# Minibinder variants against a BMERB domain-containing protein

The target was a BMERB domain-containing protein.

Target sequence: MLLYGNNKEEEEAMMQEWFTLVNKKNALIRRQNQLSLLDKEHDLERRFELLNRELRAMLAIEDWQKTEAQKRREQLLLDELVILVNKRDALVRDLDAQEKEAEEEEEHFERTLEQNKGKMVKKEDNAKRVEGRGKRKRIHKIR

Starting binder sequence: SVIDRLREAVRALFRSGYTSRGKWSAIRVILSALEIVEENEPDNEEVRELKRYLEAVLENAPQ

Here is the predicted structure of the unmutated complex.
Amino acid sequence: MLLYGNNKEEEEAMMQEWFTLVNKKNALIRRQNQLSLLDKEHDLERRFELLNRELRAMLAIEDWQKTEAQKRREQLLLDELVILVNKRDALVRDLDAQEKEAEEEEEHFERTLEQNKGKMVKKEDNAKRVEGRGKRKRIHKIR
Amino acid sequence: SVIDRLREAVRALFRSGYTSRGKWSAIRVILSALEIVEENEPDNEEVRELKRYLEAVLENAPQ
């Protein structure tokens, strides 16, 4: 009886621990991805700032005063502007998809945990921590 | 031309339509460039129209 894990409570406890570890691992992966995307966002903001300064300086030179090298530089800066806008668009789509996926994973985990909780000793501390996390994405959209 | 490229940047900026995140910096750069072009071509209605469009977007931000 006890040896083979025929103790139903022991099997459910191990399964609960496994679900907790998977959830923690998934949360860490999401955090790493989030930090990577935030770093890319910061880099883009810096590149926009630099581009702004260089483009303003180049455009302030009157066309009749521009050398051929300056005209070429001006065109390259304008091309870079379009490239950076497209990179920002891709980054924003990645950020939105990541937030949506994280919310869906949180909901699935909560459902799985509740389906199994009838056989498990549930700790009040876990319930308190789980309840507060579902709403953050909507705050970002209101601004 | 400078104006053509700025118009392309605006078109690309609003292609996604998903969020205002980061859009502020891009709009600021484009508006800054348009202000200089307007000083050099004050009678260019296309420049004024594009500038007015972006300013309206900023007033109603975000998208």
């Amino acid at each position: 009886m006890l040896l083979y894990g025929n103790n139903k409570e022991e099997e459910e406890a191990m399964m609960q621990e496994w679900f907790t570890l998977v959830n923690k691992k998934n949360a860490l992966i999401r955090r790493q991805n989030q930090l990577s995307l935030l770093d890319k966002e910061h880099d883009l903001e810096r590149r926009f700032e630099l581009l702004n300064r260089e483009l303003r300086a180049m455009l302030a030179i009157e066309d009749w005063q521009k050398t051929e090298a300056q005209k070429r530089r001006e065109q390259l800066l304008l091309d870079e502007l379009v490239i950076l806008v497209n990179k920002r668009d891709a980054l924003v789509r990645d950020l939105d998809a990541q937030e949506k996926e994280a919310e869906e994973e949180e909901e699935h985990f909560e459902r799985t945990l509740e389906q199994n909780k009838g056989k498990m000793v549930k700790k009040e501390d876990n319930a308190k921590r789980v309840e507060g996390r579902g709403k953050r994405k909507r705050i970002h959209k209101i601004r | 031309s400078v104006i053509d490229r700025l118009r392309e940047a605006v078109r690309a900026l609003f292609r996604s339509g998903y969020t205002s995140r980061g859009k502020w910096s891009a709009i600021r750069v484009i508006l800054s460039a348009l202000e200089i072009v307007e000083e050099n071509e004050p009678d260019n209605e296309e420049v004024r129209e594009l500038k007015r469009y972006l300013e309206a977007v900023l007033e109603n931000a975000p998208q």

Every structure and binding outcome described here was predicted by computation, not measured.

## 1. Binder positions 19 and 25

With T to G at position 19 and S to A at position 25, the binder was predicted to match the incumbent, the best design so far and at this point the starting sequence. Loop position 19 only grazed the target with either residue. In helix 2, A25 lost the serine's hydrogen bond to target E45 but still rested against F48, suggesting that this hydrogen bond was dispensable. Neither mutation was kept.

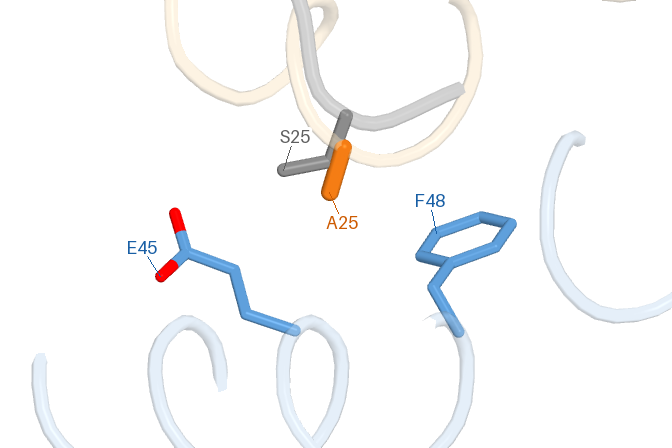
S to A at binder position 25 near target E45 and F48, with the old side chain gray, the new one orange and target residues blue. Only one of the repeated predictions is pictured each time, with dashes for its possible hydrogen bonds; the discussion ignores those that don't recur across predictions.

## 2. Binder positions 2 and 12

The modeled complex suggested that V to I at position 2 and A to E at position 12 greatly loosened binding relative to the incumbent. In helix 1, I2 retained target L59 but traded L78 for E74, while E12 placed a charged side chain against hydrophobic V82. The binder shifted, forming some new contacts but losing those of R5 with target D79, E8 with V82 and A9 with L81. The added bulk may have unseated the helix. The variant was dropped.

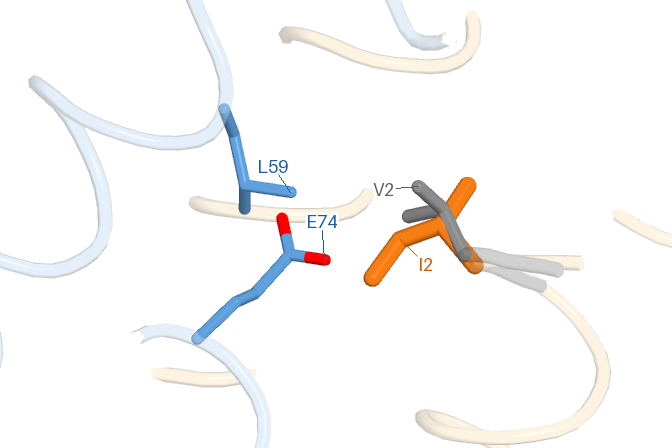
V to I at position 2 with target L59 and E74, the old binder overlaid on the new pose.

## 3. Binder positions 18 and 30

The variant with Y to F at position 18 and I to N at position 30 was predicted to perform far worse than the incumbent and was discarded. It could not be placed reliably on the target. Previously, loop residue Y18 had leaned on target R93, and I30 in helix 2 on L81. A polar amide is a poor partner for leucine, which offered one plausible explanation, although the loss of the tyrosine hydroxyl was not tested separately.

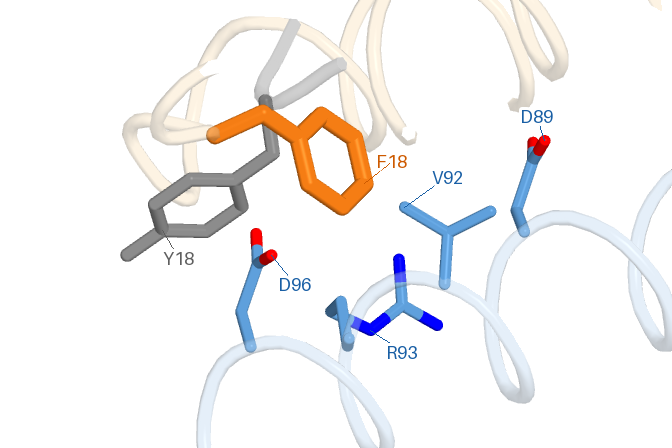
Y to F at position 18 with target D89, V92, R93 and D96.

## 4. Binder positions 13 and 23

Checked in silico, L to A at position 13 and K to R at position 23 looked like a large downgrade. The short A13 scarcely reached target V85, which leucine had covered, and R23 did not sustain the lysine's contact with target R88. Binder I36 and N40 gained contacts, but R21 lost its salt bridge to target E99 and I30 lost L81. Reduced hydrophobic packing probably contributed. The incumbent stood.

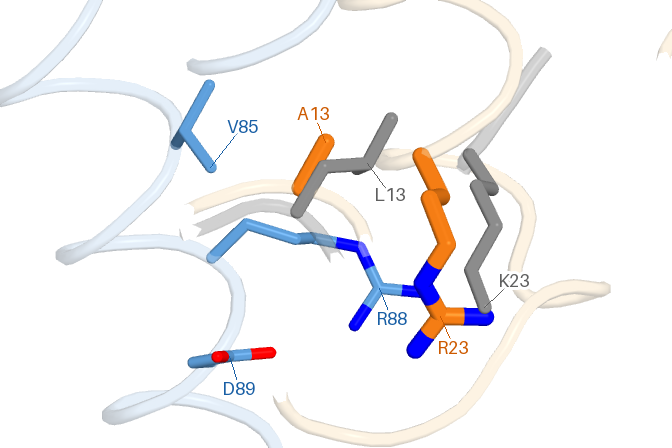
L to A at position 13 and K to R at position 23 with target V85, R88 and D89.

## 5. Binder positions 20 and 32

With S to E at position 20 and S to R at position 32, the binder was predicted to underperform the incumbent by a wide margin, and the pair was rejected. Its placement was uncertain. Loop residue S20 had lacked a stable partner, whereas S32 in helix 2 had hydrogen-bonded to target N52 and R56. An arginine there could both crowd and repel R56, though an effect of E20 could not be excluded.

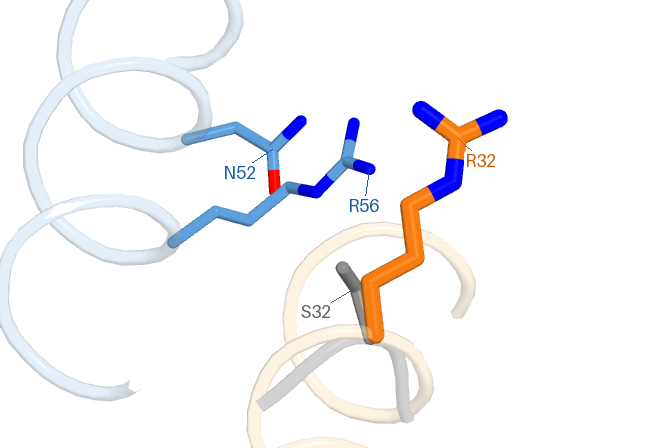
S to R at position 32 with target N52 and R56.

## 6. Binder positions 8 and 29

Modeling suggested that E to M at position 8 and V to A at position 29 loosened binding substantially. M8 made less contact with target V82 than the glutamate had. V29 in helix 2 had spanned target F48, N52 and L81, but alanine reached only N52, and binder S25 also lost F48. The smaller side chain appeared to leave a hydrophobic patch underfilled. The incumbent was retained.

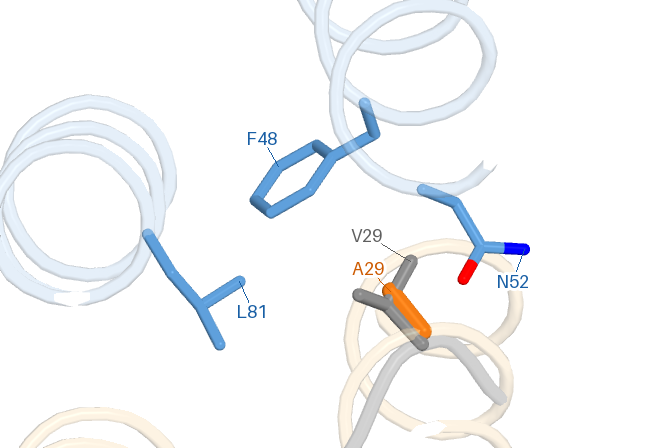
V to A at position 29 with target F48, N52 and L81.

## 7. Binder positions 6 and 13

The variant with L to V at position 6 and L to I at position 13 performed far worse than the incumbent in the prediction and was set aside. No dependable binding arrangement emerged. The two leucines in helix 1 had met target L78 and V85, respectively. Both replacements remained hydrophobic but branched close to the backbone, a shape that favors helices less and may have fitted these surfaces poorly.

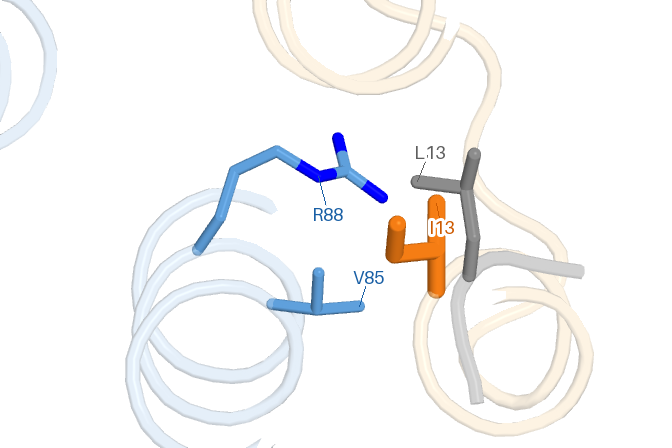
L to I at position 13 with target V85 and R88, the variant overlaid on the earlier design's pose.

## 8. Binder positions 5 and 40

In silico, R to K at position 5 and N to K at position 40 looked like an upgrade. K5 preserved the arginine's packing against target L78 and salt bridge to D79. In helix 2, N40 had only brushed target L59, whereas K40 hydrogen-bonded to the backbone of L59 and I61 and formed a salt bridge with D63, despite the like charge of nearby K66. These new contacts suggested an explanation, but neither mutation was tested alone. Both were carried forward in the new incumbent.

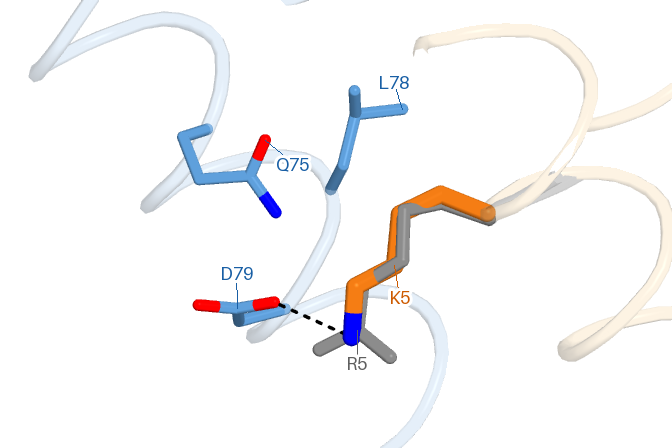
R to K at position 5 with target Q75, L78 and D79.

## 9. Binder positions 5 and 8

With K to Y at position 5 and E to R at position 8, the binder was predicted to roughly match the incumbent, which stayed in place. Y5 replaced the salt bridge with hydrogen bonds to target Q75 and D79, and lay against both residues and L78. R8 had only marginal contact with target V82. Position 5 thus seemed able to do without a positive charge when packing and hydrogen bonding were supplied.

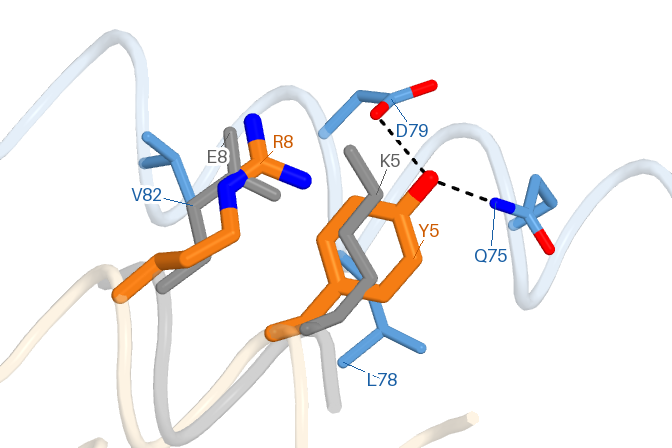
K to Y at position 5 and E to R at position 8 with target Q75, L78, D79 and V82.

## 10. Binder positions 5 and 32

The prediction indicated that K to Q at position 5 and S to P at position 32 loosened binding severely. The complex could not be modeled with confidence. Glutamine lacked the charge to pair with target D79, although the tyrosine variant had managed without it. Proline was the likelier problem, since it removed the hydroxyl facing target N52 and R56 and could distort helix 2. Neither mutation was adopted.

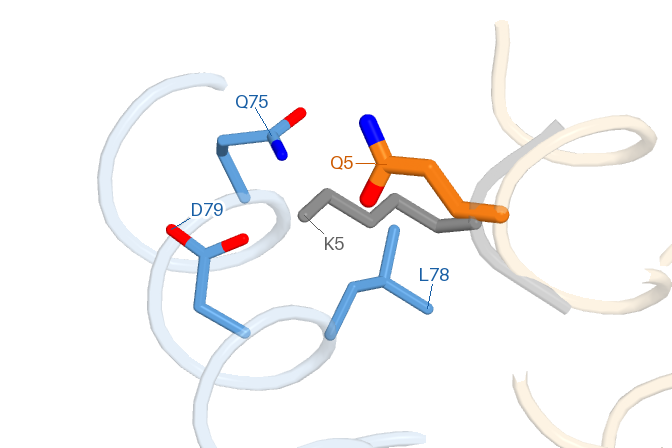
K to Q at position 5 with target Q75, L78 and D79, the variant overlaid on the earlier design's pose.

## 11. Binder positions 9 and 13

The variant with A to M at position 9 and L to T at position 13 was predicted to perform far worse than the incumbent and was dropped. M9 extended beyond the alanine's partner, target L81, to L78, V82 and V85. However, T13 nearly lost V85, and binder I30 lost L81 while Y18 gained V92. Methionine may have displaced its neighbor, or threonine may have been too short and polar to replace leucine.

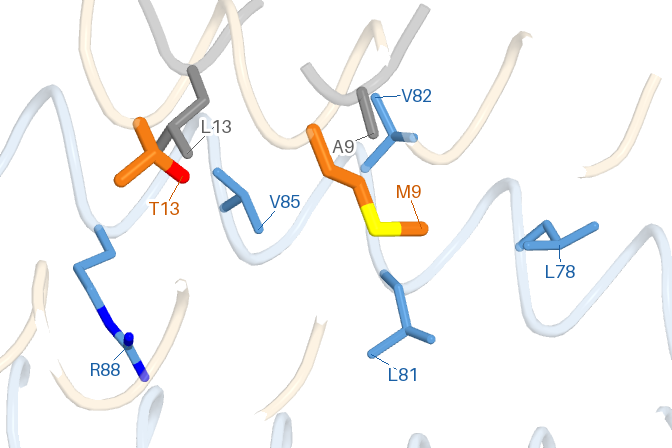
A to M at position 9 and L to T at position 13 with target L78, L81, V82, V85 and R88.

## 12. Binder positions 16 and 19

Evaluated computationally, S to D at position 16 and T to D at position 19 looked like a wash. In the binder's loop, D16 exchanged the serine's hydrogen bond to target D89 for a salt bridge with R93. D19 had no lasting partner, where threonine had only skimmed target V92 and D96. One polar interaction apparently compensated for another, and the incumbent was unchanged.

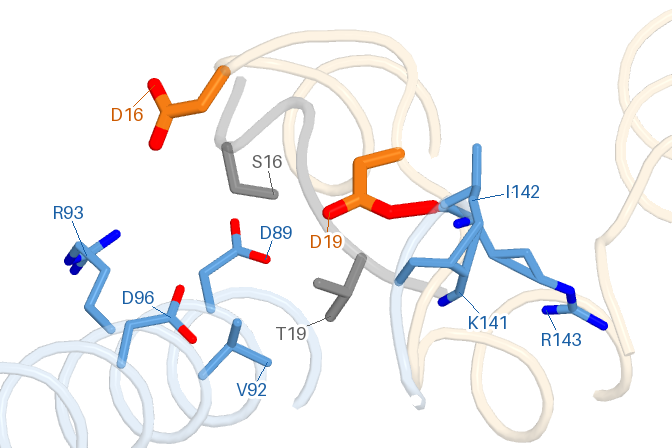
S to D at position 16 and T to D at position 19 with target D89, V92, R93, D96 and nearby residues.

## 13. Binder positions 36 and 40

With I to E at position 36 and K to V at position 40, the binder was predicted to underperform the incumbent. E36 kept the isoleucine's contacts with target R56 and L59 and added a salt bridge to R56, and binder V37 gained L59. V40, however, could not reproduce the lysine's backbone hydrogen bonds or its salt bridge to target D63. The result was consistent with a useful role for K40, and the variant was rejected.

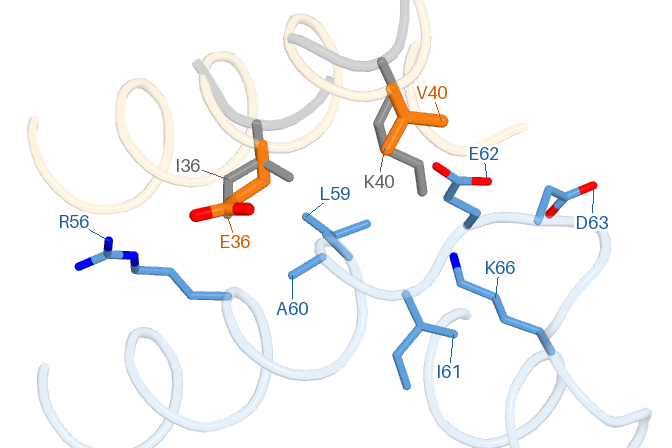
I to E at position 36 and K to V at position 40 with target R56, L59, I61, D63 and K66.

## 14. Binder positions 13 and 21

The modeled complex suggested that L to M at position 13 and R to K at position 21 left binding essentially unchanged, and neither was kept. Unlike alanine or threonine, M13 maintained contact with target V85, presumably because it was long and flexible enough. K21 gave up the arginine's contact with target E41 and salt bridge to E99, while binder K5 gained packing against D79. That salt bridge therefore appeared nonessential.

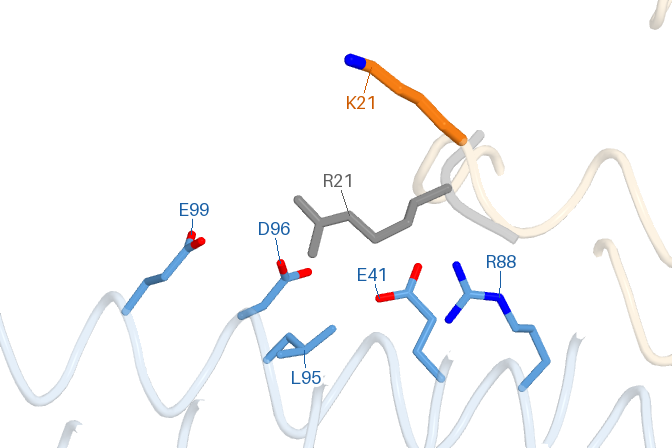
R to K at position 21 with target E41, R88, L95, D96 and E99.

## 15. Binder positions 20 and 36

The variant with S to K at position 20 and I to L at position 36 was predicted to perform on par with the incumbent and did not replace it. S20 had been only fleetingly near target R88, and K20 found no consistent partner. L36 lay against target R56 and L59 just as isoleucine had, suggesting that either hydrophobic shape suited this site.

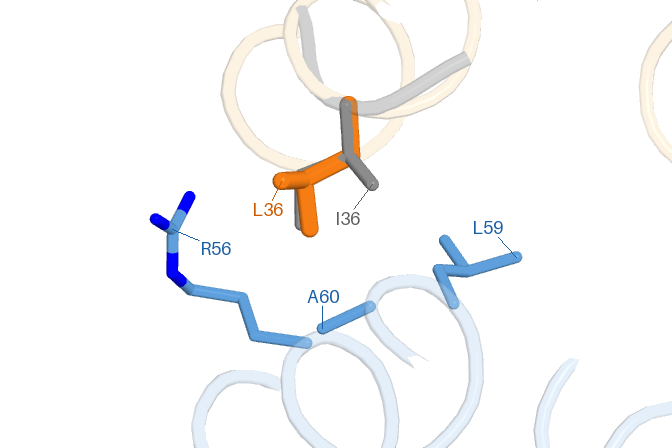
I to L at position 36 with target R56, L59 and A60.

## 16. Binder positions 26 and 36

In silico, A to R at position 26 and I to L at position 36 looked like a major downgrade and were discarded. The binder adopted a different pose. A26 had sat against target F48, whereas R26 lay by V92 and formed a salt bridge with D89, and L36 added target L55 and L81 to its contacts. Because L36 had been tolerated in the preceding variant, arginine was the probable cause, likely being too large and charged for the space beside F48.

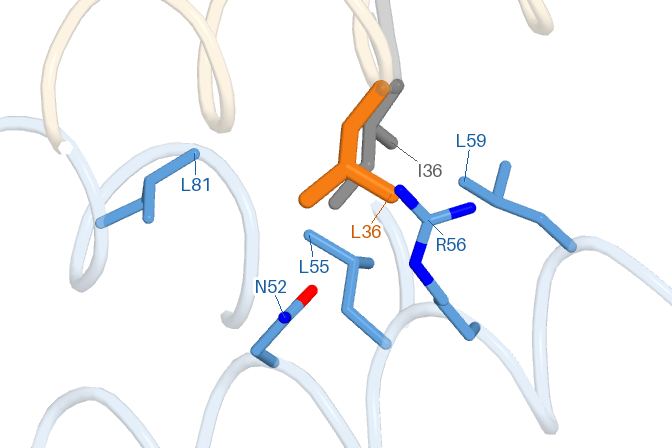
I to L at position 36 with target N52, L55, R56, L59 and L81, the old binder overlaid on the new pose.

## 17. Binder positions 6 and 20

With L to F at position 6 and S to R at position 20, the binder was predicted to fall short of the incumbent, which was retained. F6 reached target L81 as well as L78, but binder V2 lost L59, possibly because the ring nudged helix 1 aside. R20 made no persistent contact, and binder R15 came close to target R93, a potentially repulsive pairing.

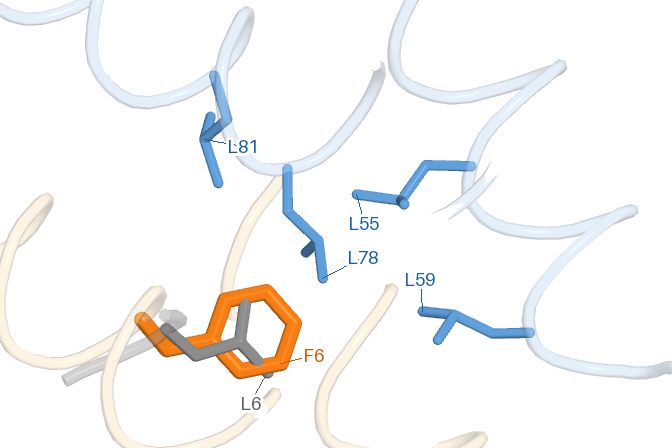
L to F at position 6 with target L55, L59, L78 and L81.

## 18. Binder positions 18 and 22

Modeling suggested that Y to R at position 18 and G to S at position 22 tightened binding relative to the incumbent. Y18 had no stable partner in the incumbent, but R18 lay along target V92 and L95, formed salt bridges with D96 and E99, and made a backbone hydrogen bond to R88. Early in helix 2, S22 hydrogen-bonded to target E41 and R88, which glycine had only approached.

Binder S20 and R21 also gained contacts with target E41 and E45, respectively. The new network apparently outweighed the lost hydrogen bonds of binder R15 and S16 and the proximity of R15 to target R93. The two contributions could not be separated, and both mutations entered the new incumbent.

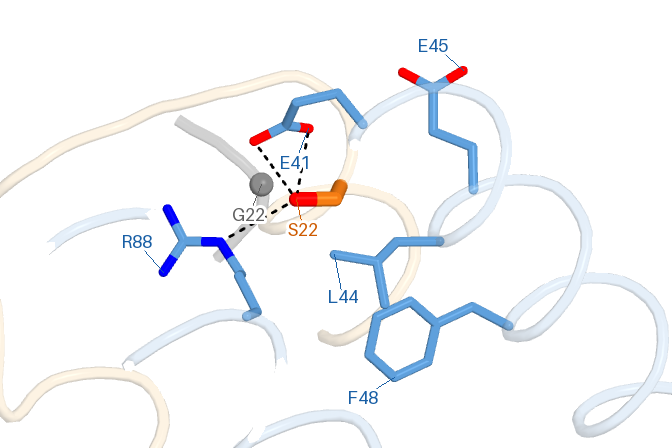
G to S at position 22 with target E41, L44, E45, F48 and R88.

## 19. Binder positions 13 and 25

The variant with L to I at position 13 and S to T at position 25 was predicted to perform far worse than the incumbent and was rejected. The binder settled in another pose, with I13 leaving target V85 and R88 for a glancing contact with D89, and T25 moving from F48 to V92. Both mutations added branching next to the backbone, which may have prevented the original close fit.

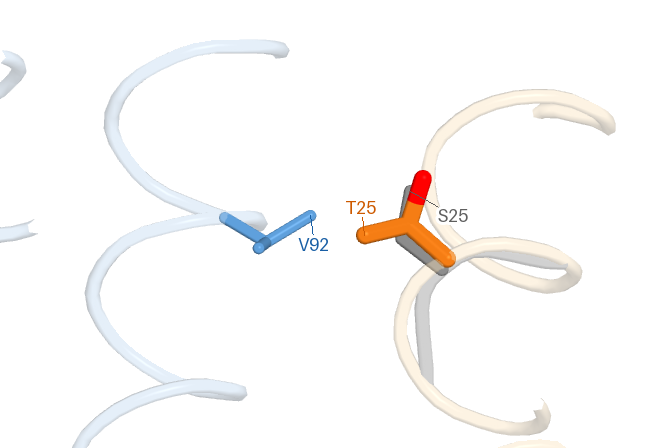
S to T at position 25 with target V92, the old binder overlaid on the new pose.

## The resulting design and the target's preferences

The best design was variant 18, which combined R to K at position 5, Y to R at position 18, G to S at position 22 and N to K at position 40. It was predicted to bind far better than the starting sequence, with a confidently modeled interface.

Final binder sequence: SVIDKLREAVRALFRSGRTSRSKWSAIRVILSALEIVEEKEPDNEEVRELKRYLEAVLENAPQ

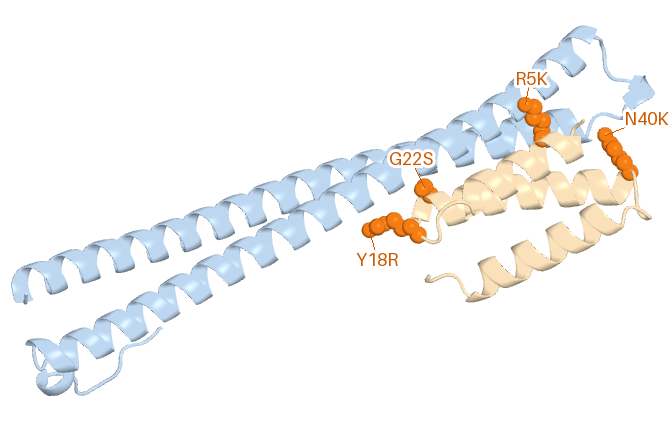
The whole final complex, with the target pale blue, the binder pale orange and side chains that differ from the start shown as orange spheres.

The predictions favored a closely fitted hydrophobic center, although the pairing of mutations left each positional preference an inference. Binder V2, L6, A9, L13, V29 and I30 lay against the target surface formed by F48, L59, L78, L81 and V85. Position 13 appeared to need leucine or methionine, and position 36 accepted isoleucine or leucine against target R56 and L59. Small residues were favored at positions 25 and 26 beside target F48, as was serine at position 32 beside N52 and R56.

Around that center, the predictions favored polar side chains with reachable partners: K40 for target D63 and the neighboring backbone, R18 for D96 and E99, and S22 for E41 and R88. Position 5 accepted a long basic residue or tyrosine next to target L78 and D79, while positions 16, 19 and 21 seemed more permissive.

The predictions disfavored variants that shortened the side chains at positions 13 or 29, introduced branching near the backbone at 6, 13 or 25, made position 30 polar, added bulk at 9, 12, 26 or 32, or put proline in helix 2. Additional contacts were generally unhelpful when they came at the expense of the existing hydrophobic fit.